Engineer: The target is the N-terminal region of fumarylacetoacetase from Paracoccus halophilus.

Target sequence: MANDPDMTGADASHDPTRRSWIKGADDAGGDFPIQNLPFGAFSVAGGPVHIGVAIGRQILDLTVLERQGLLRPGGDAEVFRSGILNPFMALPPRIWTGTRHRIADLLDRNNAPPARSQCRLRQAVGV

Starting minibinder: SKYDIARLAYKIGGVKPIKLAFIDPNPSELQKKYVIRVAKKVKKKTKDPEVKKEAENLIKLLR

In silico complex, binder last:
């Protein structure tokens, strides 16, 4: 019988005890703790539009993570490359959940994957 | 369906305004509270009437 991590961590992204290694993500009154993780399109001045996730006061660049192979929600097809969310949202809801779970694992201070240095972060300032 | 596909404009410093999408087919009560809090901030601060309407709809959906 093969072990399947998805069977053991289905709701882990919403676990209220999880904390992130992202500075400021767990501050009282903060809007974007590891339990929220909203998706969005963004660009840095002069650059292409990427897809990211808000975490603390930063944006985790999913377009880069997908290119690096750390996220593969569409398998061989890149779903964050086009700068809009439509390709990702066209995937089944189980894939949305699995993707959030994977992102939360990458951001969890207790899961110190070797890829922290590959997590491209963009500085965000509050509203 | 059972997911929430609301998009909110939310300015994050140093980058162009980002439209946030809450994409979760089965959100927890804790996640709903954070999303509602963000939507209320957006509703209060936005100058875009479409963004304001989207924020209001998201709040109603999650309550």
């Amino acid at each position: 019988m093969a072990n399947d991590p998805d069977m053991t961590g289905a709701d882990a992204s919403h676990d209220p005890t999880r904390r992130s290694w992202i500075k400021g993500a767990d501050d009282a009154g903060g809007d974007f703790p590891i339990q929220n993780l909203p998706f969005g399109a963004f660009s840095v001045a002069g650059g292409p539009v990427h897809i990211g996730v808000a975490i603390g006061r930063q944006i985790l660049d999913l377009t880069v993570l997908e290119r690096q192979g750390l996220l593969r929600p569409g398998g061989d097809a890149e779903v964050f490359r086009s700068g809009i969310l439509n390709p990702f949202m066209a995937l089944p809801p189980r894939i949305w959940t699995g993707t959030r779970h994977r992102i939360a694992d990458l951001l969890d201070r207790n899961n110190a994957p070797p890829a922290r240095s590959q997590c491209r972060l963009r500085q965000a300032v509050g509203v | 369906s059972k997911y929430d596909i609301a998009r909110l404009a939310y300015k994050i410093g140093g980058v162009k305004p980002i439209k946030l999408a809450f994409i979760d087919p089965n959100p927890s009560e804790l996640q709903k509270k954070y999303v509602i809090r963000v939507a209320k901030k957006v509703k209060k601060k936005t100058k875009d009437p479409e963004v304001k309407k989207e924020a209001e709809n998201l709040i109603k959906l999650l309550r």

Analyst: Every structure and binding outcome here is computed, not measured.

Engineer: Suppose L20G and R37Q go into the binder. What happens to its binding?

Analyst: It probably weakens sharply, and no reliable complex is predicted. The binder's strand residue Leu20 rests on target Phe32 and Pro38, while its helical Arg37 forms a salt bridge with target Asp31 and hydrogen-bonds to the Gly30 backbone. Glycine removes the hydrophobic side chain and glutamine the charge, so either could matter.

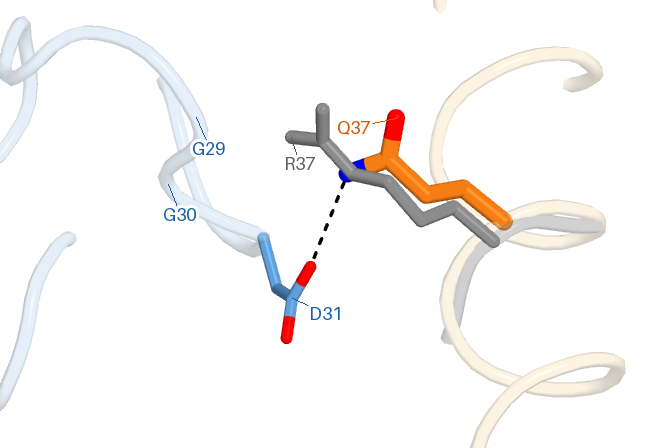
R37Q beside target Gly29, Gly30 and Asp31, with the old side chain gray, the new one orange and target residues blue. Throughout, dashed lines are the polar contacts of just the one model drawn; the text counts only contacts that most of the models share.

Engineer: Does it bind better or worse after Y10L, K19F and L20K?

Analyst: Worse, by prediction, with no dependable pose. Binder Tyr10 and Leu20 both lie against target Phe32, whereas binder Lys19 only grazes the target. Putting a charged lysine on that hydrophobic patch may be costly.

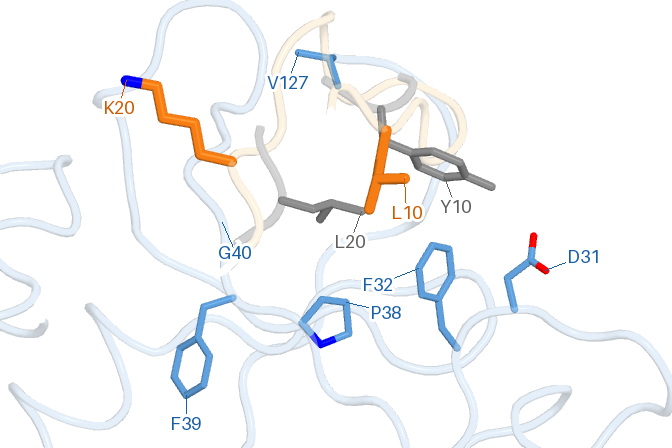
L20K and Y10L near target Asp31, Phe32 and Pro38.

Engineer: Rate N26L, V38N and K41N as a change to binding.

Analyst: Very harmful, most likely, and the binder's placement becomes uncertain. Its loop residue Asn26 hardly reaches target His14, but on its helix Val38 covers target Asp31 and Phe32, and Lys41 pairs with Asp31. The asparagines give up both hydrophobic cover and a positive charge, a plausible cause.

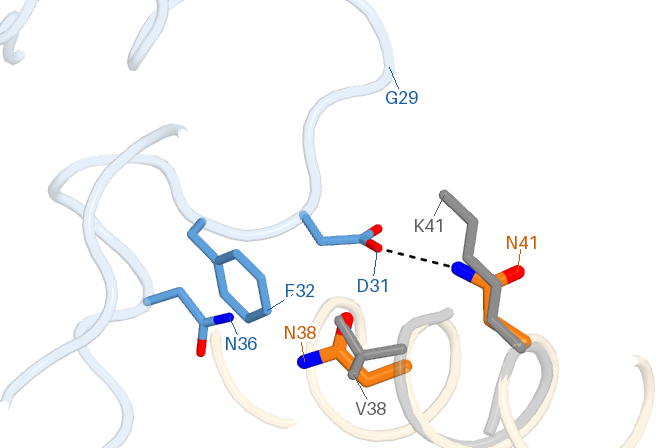
V38N and K41N near target Asp31 and Phe32.

Engineer: Suppose we introduce L20I and S28F. What follows?

Analyst: Binding likely falls steeply, with no trustworthy pose. Isoleucine branches closer to the backbone than binder Leu20 and may fit target Phe32 and Pro38 poorly. Alternatively, a ring in place of the binder's small Ser28 may crowd target His14.

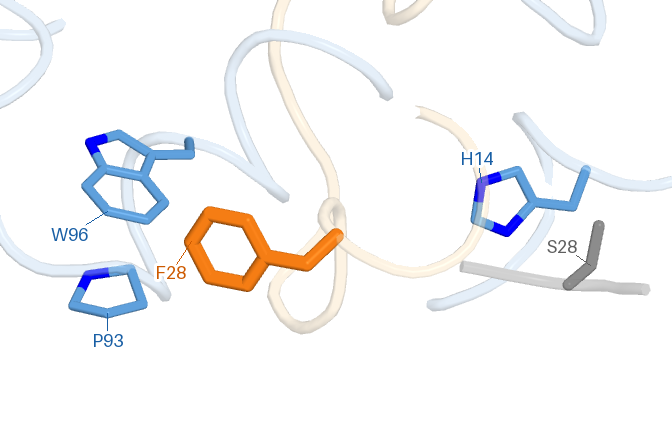
S28F near target His14, Pro93 and Trp96, with the mutant laid onto the template's pose.

Engineer: Better or worse with K19P, Q31F and V38I?

Analyst: Worse, the prediction says, and the pose is unresolved. Binder Gln31 hydrogen-bonds to target His14 and the Asn36 backbone, which a phenylalanine side chain cannot do. Proline could also distort the binder's strand, and isoleucine adds bulk where Val38 meets target Phe32.

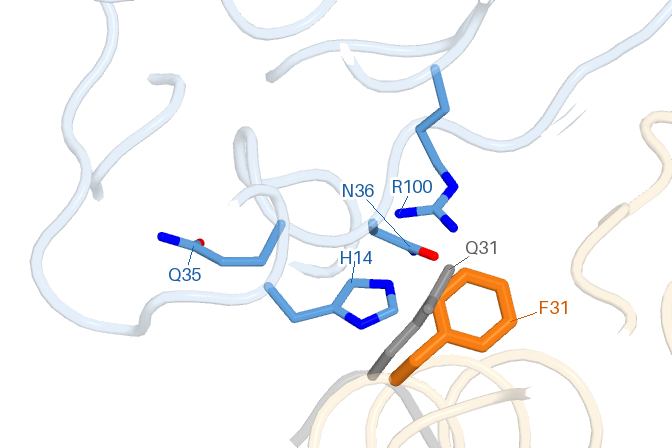
Q31F near target His14, Gln35 and Asn36.

Engineer: How do you rate A21L with D24P?

Analyst: Harmful, most likely; no convincing complex emerges. Binder Ala21 makes a backbone hydrogen bond with target Phe39, where a larger side chain may lack room. Binder Asp24 bonds to target His14 and Arg100, and proline both removes those polar groups and constrains the loop.

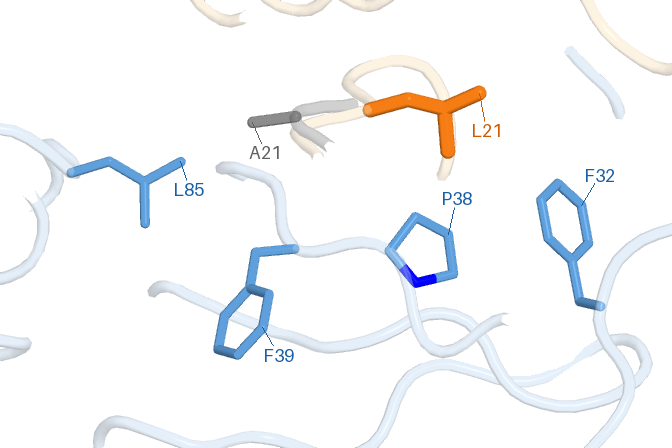
A21L near target Phe32, Pro38, Phe39 and Leu85.

Engineer: Suppose the swaps are D24W and Q31Y. What happens?

Analyst: Binding probably weakens, without a settled pose. Binder Asp24 and Gln31 both hydrogen-bond to target His14, and large aromatic rings may be hard to accommodate there. The starting design is still the template.

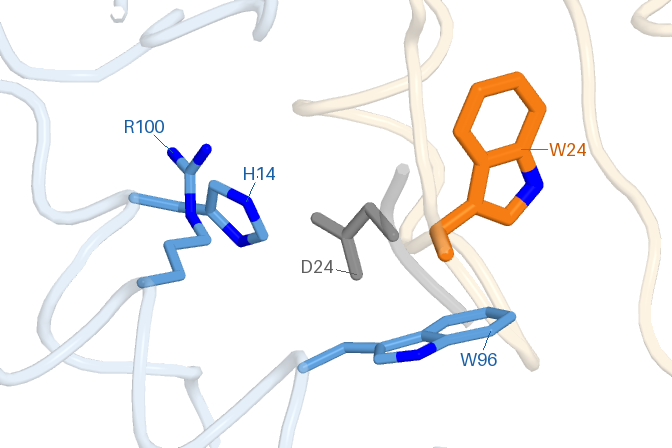
D24W near target His14, Trp96 and Arg100.

Engineer: Is binding better or worse after I23L, Y34L and V35A?

Analyst: Better, as modelled. Binder Leu23 keeps isoleucine's contacts with target Phe39, Phe88, Met89 and Trp96, loses Leu85, and gains a backbone hydrogen bond to Arg100. On the binder's helix, Leu34 holds target Pro33 and Asn36 as tyrosine did and adds Gln35, while Ala35 gives up valine's faint touch on Asn36. The leucines may fit more comfortably, though no swap can be credited alone. This mutant becomes the template.

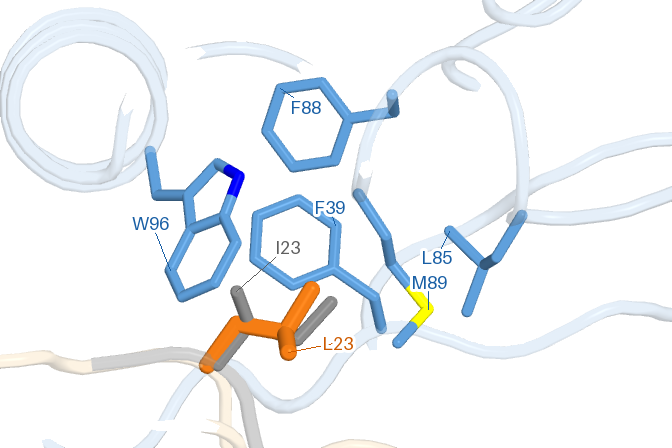
I23L among target Phe39, Leu85, Phe88, Met89 and Trp96.

Engineer: Rate L20F, A21L and L23V on that template.

Analyst: Strongly harmful, most likely, with no credible pose. The binder side chains facing target Phe32, Pro38 and Phe39 grow, while the one reaching Phe88, Met89 and Trp96 shrinks. All remain hydrophobic, which suggests that shape matters too.

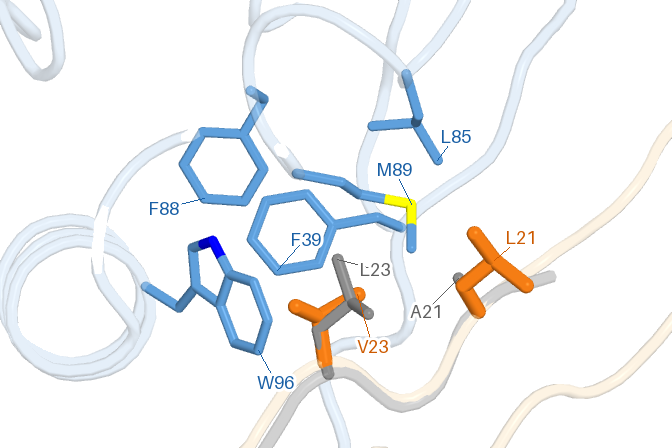
L23V and A21L near target Phe39, Phe88, Met89 and Trp96.

Engineer: Suppose S28Y and L34F are introduced. What then?

Analyst: Predicted binding drops heavily and the pose is uncertain. Binder Leu34 sits on target Pro33, Gln35 and Asn36, but the starting design accommodates tyrosine there. That makes me suspect the ring replacing binder Ser28 against target His14.

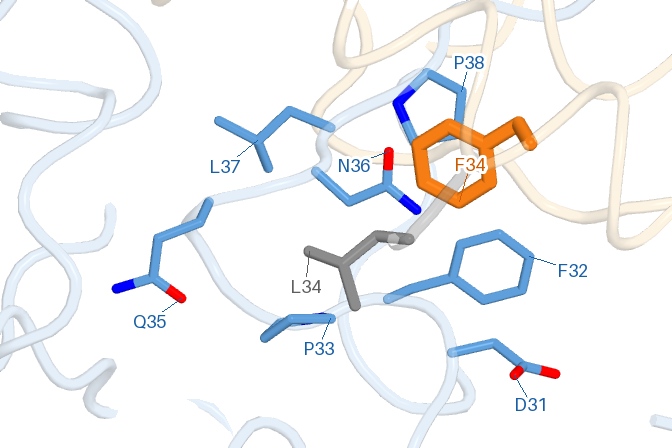
L34F near target Pro33, Gln35 and Asn36, with the mutant laid onto the template's pose.

Engineer: Better or worse after Y10I and R37H?

Analyst: Neither; predicted binding is similar. Binder Ile10 loses tyrosine's contacts with target Asp31 and Phe32. Binder His37 gives up arginine's salt bridge and its contacts with target Gly29 and Gly30, but hydrogen-bonds to Asp31 and lies against it. Neither original side chain seems indispensable, and the template stays.

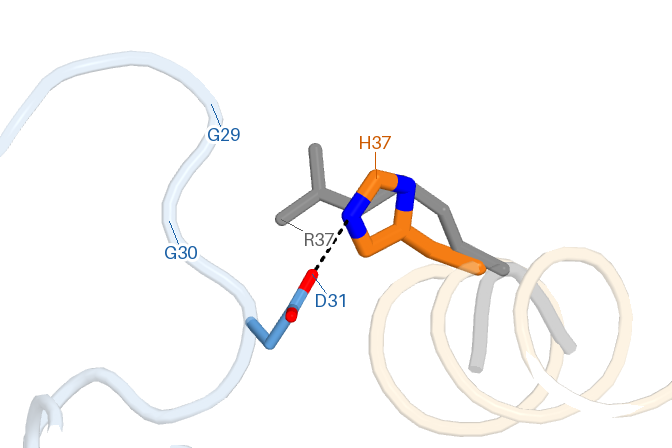
R37H beside target Gly29, Gly30 and Asp31.

Engineer: What is your rating for R7M, Y10R and L23F?

Analyst: Very harmful, most likely, leaving no reliable placement. Binder Arg7 touches target Met89, and Tyr10 meets target Asp31 and Phe32. Binder Leu23 already nestles among the target's aromatic rings, so phenylalanine may overfill the site, though the other swaps could contribute.

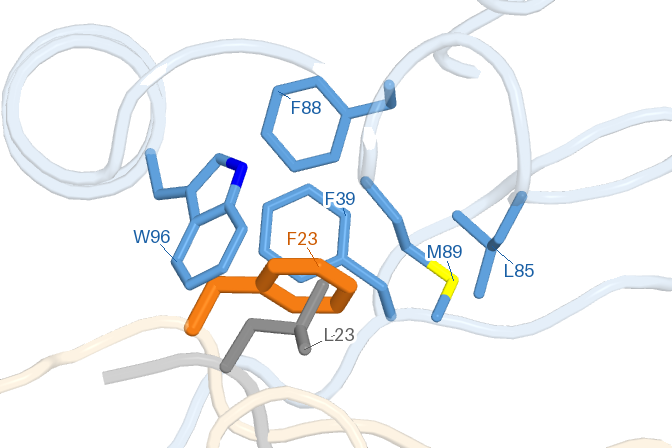
L23F among target Phe39, Phe88, Met89 and Trp96.

Engineer: Suppose we make I12V, L20E and S28L. How does binding respond?

Analyst: It likely weakens greatly, with no firm pose. Valine shortens binder Ile12 where it meets target Ile59, and leucine enlarges binder Ser28 beside target His14. Glutamate would put a negative charge against target Phe32 and Pro38, probably an expensive place to bury one.

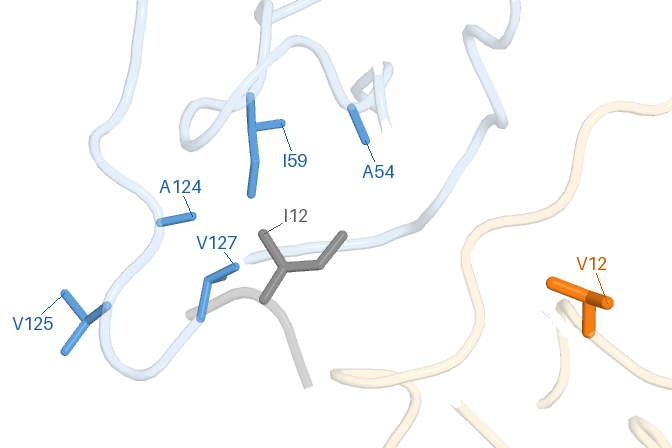
I12V near target Ala54, Ile59 and Val125, with the mutant laid onto the template's pose.

Engineer: Would the binder bind better or worse after N26H and P27T?

Analyst: Worse, going by the model. Binder Asn26 and Pro27 only brush target His14, and their replacements make no lasting contact. Elsewhere, binder Gln31 gains a hydrogen bond to the target's Asn36 backbone, while binder Asp24 and Arg37 lose packing on target Arg100 and Gly29, respectively. The contacts explain little; perhaps proline helps shape the loop.

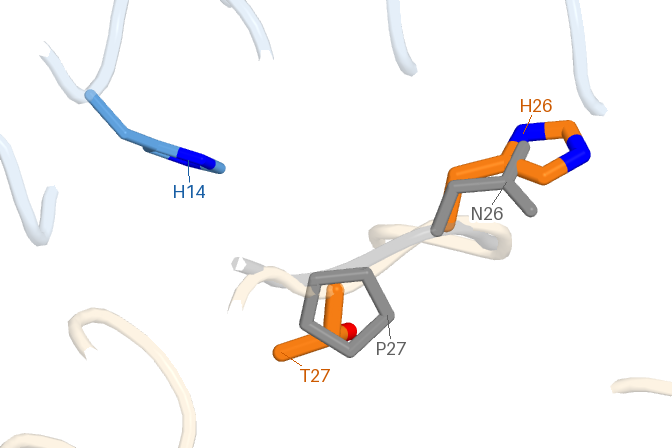
N26H and P27T near target His14.

Engineer: Rate I18V together with R37L.

Analyst: Harmful, most likely. Binder Val18 still meets target Phe42, but Leu37 loses arginine's hold on target Gly29, Gly30 and Asp31, and binder Asp24 packs less against target Arg100. Since histidine is tolerated at binder position 37, a polar partner for this loop may be what is missing. The template is unchanged.

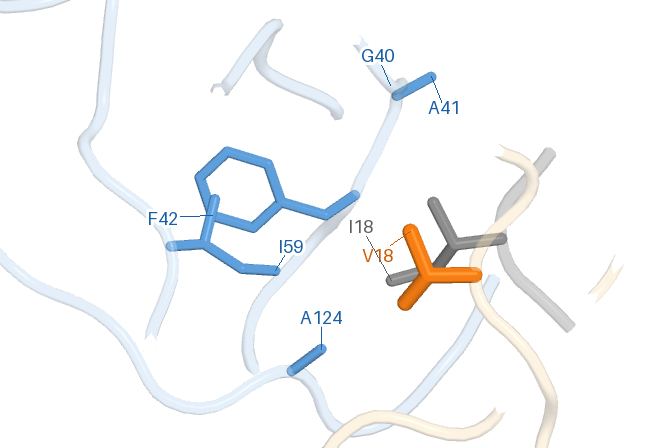
I18V near target Gly40, Phe42 and Ile59.

Engineer: Suppose I5K and D24L go in. What happens?

Analyst: Binding likely improves a great deal. Binder position 5 has no steady target contact before or after. Binder Leu24 merely skims target Arg100, giving up aspartate's salt bridge there and its hydrogen bond to His14. Elsewhere, binder Tyr3 gains packing on target Trp96, Tyr10 on Asp31 and Ile18 on Ile59. Binder Leu34 loses target Pro33, and Arg37 loses Gly29 and its Asp31 salt bridge. The new packing may outweigh the losses, but neither swap's own contacts explain the gain. This is now the template.

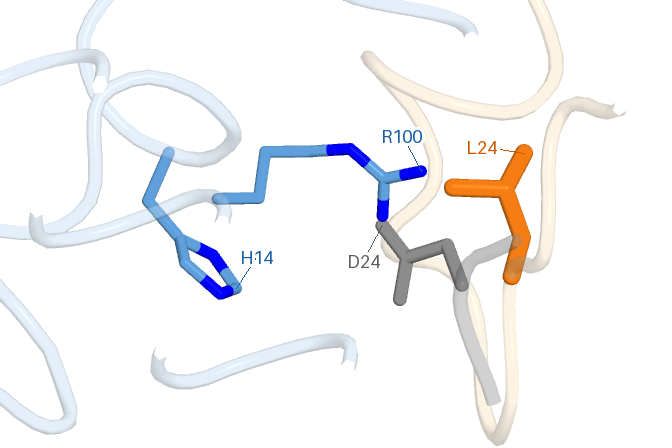
D24L near target His14 and Arg100.

Engineer: Better or worse after P17F and K19I?

Analyst: Worse, in the prediction. Binder Pro17 and Lys19 scarcely engage the target, whereas Phe17 reaches a patch including target Phe42, Ala54 and Ile59, and Ile19 meets Phe32 and Pro38. But the pose moves. Binder Ile18 gains a backbone bond with target Ala41 while losing Gly40 and Ile59, and binder Tyr3 leaves target Trp96. The added contacts seem to displace useful ones.

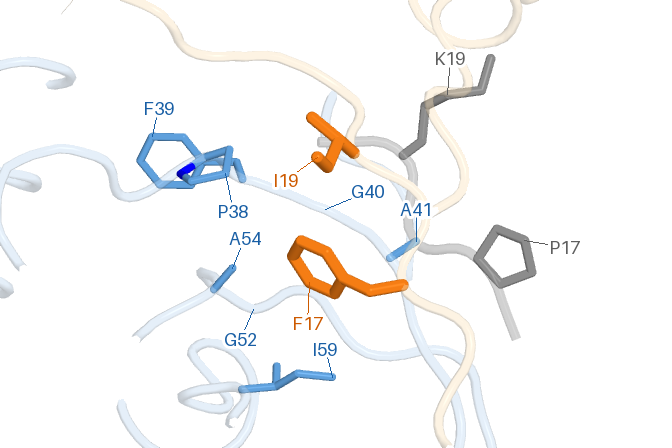
P17F and K19I near target Pro38, Ala54 and Ile59, with the old binder laid onto the new pose.

Engineer: How would you rate K16R, P25A and V38I?

Analyst: Severely harmful, most likely. Binder Arg16, like lysine, only grazes target Val125 and Gly126, and Ile38 keeps valine's contacts with Asp31 and Phe32. Binder Ala25, however, loses proline's packing on target Pro93 and Trp96. The binder repositions, regaining Arg37's salt bridge but losing contacts that include Tyr3 on target Trp96. Losing cover on that tryptophan may be the main cost.

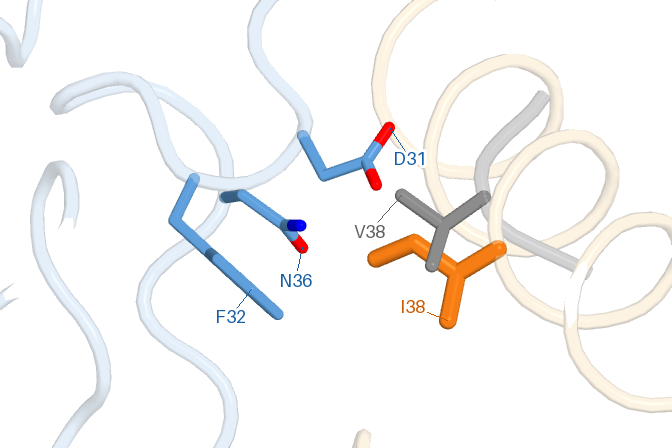
V38I near target Asp31, Phe32 and Asn36.

Engineer: Suppose the mutant carries R7Y, L20Q and F22M. What happens?

Analyst: Binding probably weakens drastically, and no pose is dependable. Binder Arg7 is barely in reach of target Leu85, but Leu20 covers target Phe32 and Pro38, and binder Phe22 also rests on Pro38, its backbone bonding to Arg100. Polar glutamine and flexible methionine may leave that surface poorly covered.

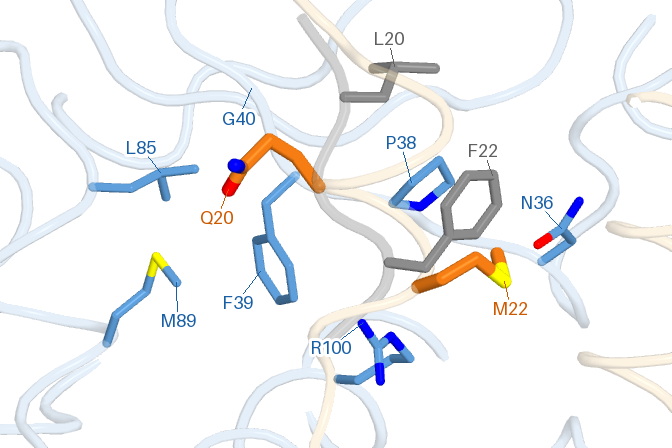
L20Q and F22M near target Pro38, Phe39 and Arg100, with the mutant laid onto the template's pose.

Engineer: Which design is best overall?

Analyst: The template carrying I5K, I23L, D24L, Y34L and V35A. It is predicted to bind far better than the start, with a confidently modelled interface.

Final binder: SKYDKARLAYKIGGVKPIKLAFLLPNPSELQKKLAIRVAKKVKKKTKDPEVKKEAENLIKLLR

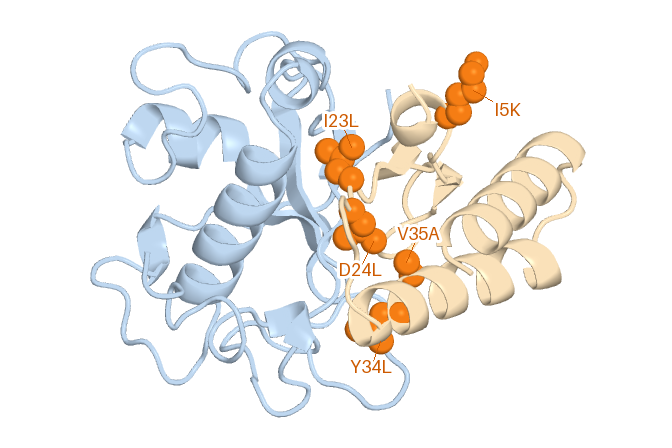
The whole final complex, with the target pale blue, the binder pale orange and side chains that differ from the start as orange spheres.

Engineer: What does this target want from a binder?

Analyst: The predictions favor well-fitted hydrophobic side chains around a backbone hydrogen bond from binder Ala21 to target Phe39. Binder Leu20 covers target Phe32 and Pro38, and every mutant replacing it fares worse, though always alongside other swaps. Binder Leu23 fits among target Phe39, Phe88, Met89 and Trp96, with Tyr3 and Pro25 also covering Trp96. Binder Ile12 and Ile18 meet target Ile59.

On the binder's helix, the models favor leucine at 34, valine at 38, and polar or positive side chains at 37 and 41, facing the target's Asp31 loop. Not every salt bridge needs saving, since the best design has leucine in place of binder Asp24.

They disfavor charge or altered shape at binder position 20, bulk at 21 and 28, aromatics at 31, valine or phenylalanine at 23, and extra hydrophobic contacts that move the binder off its existing ones.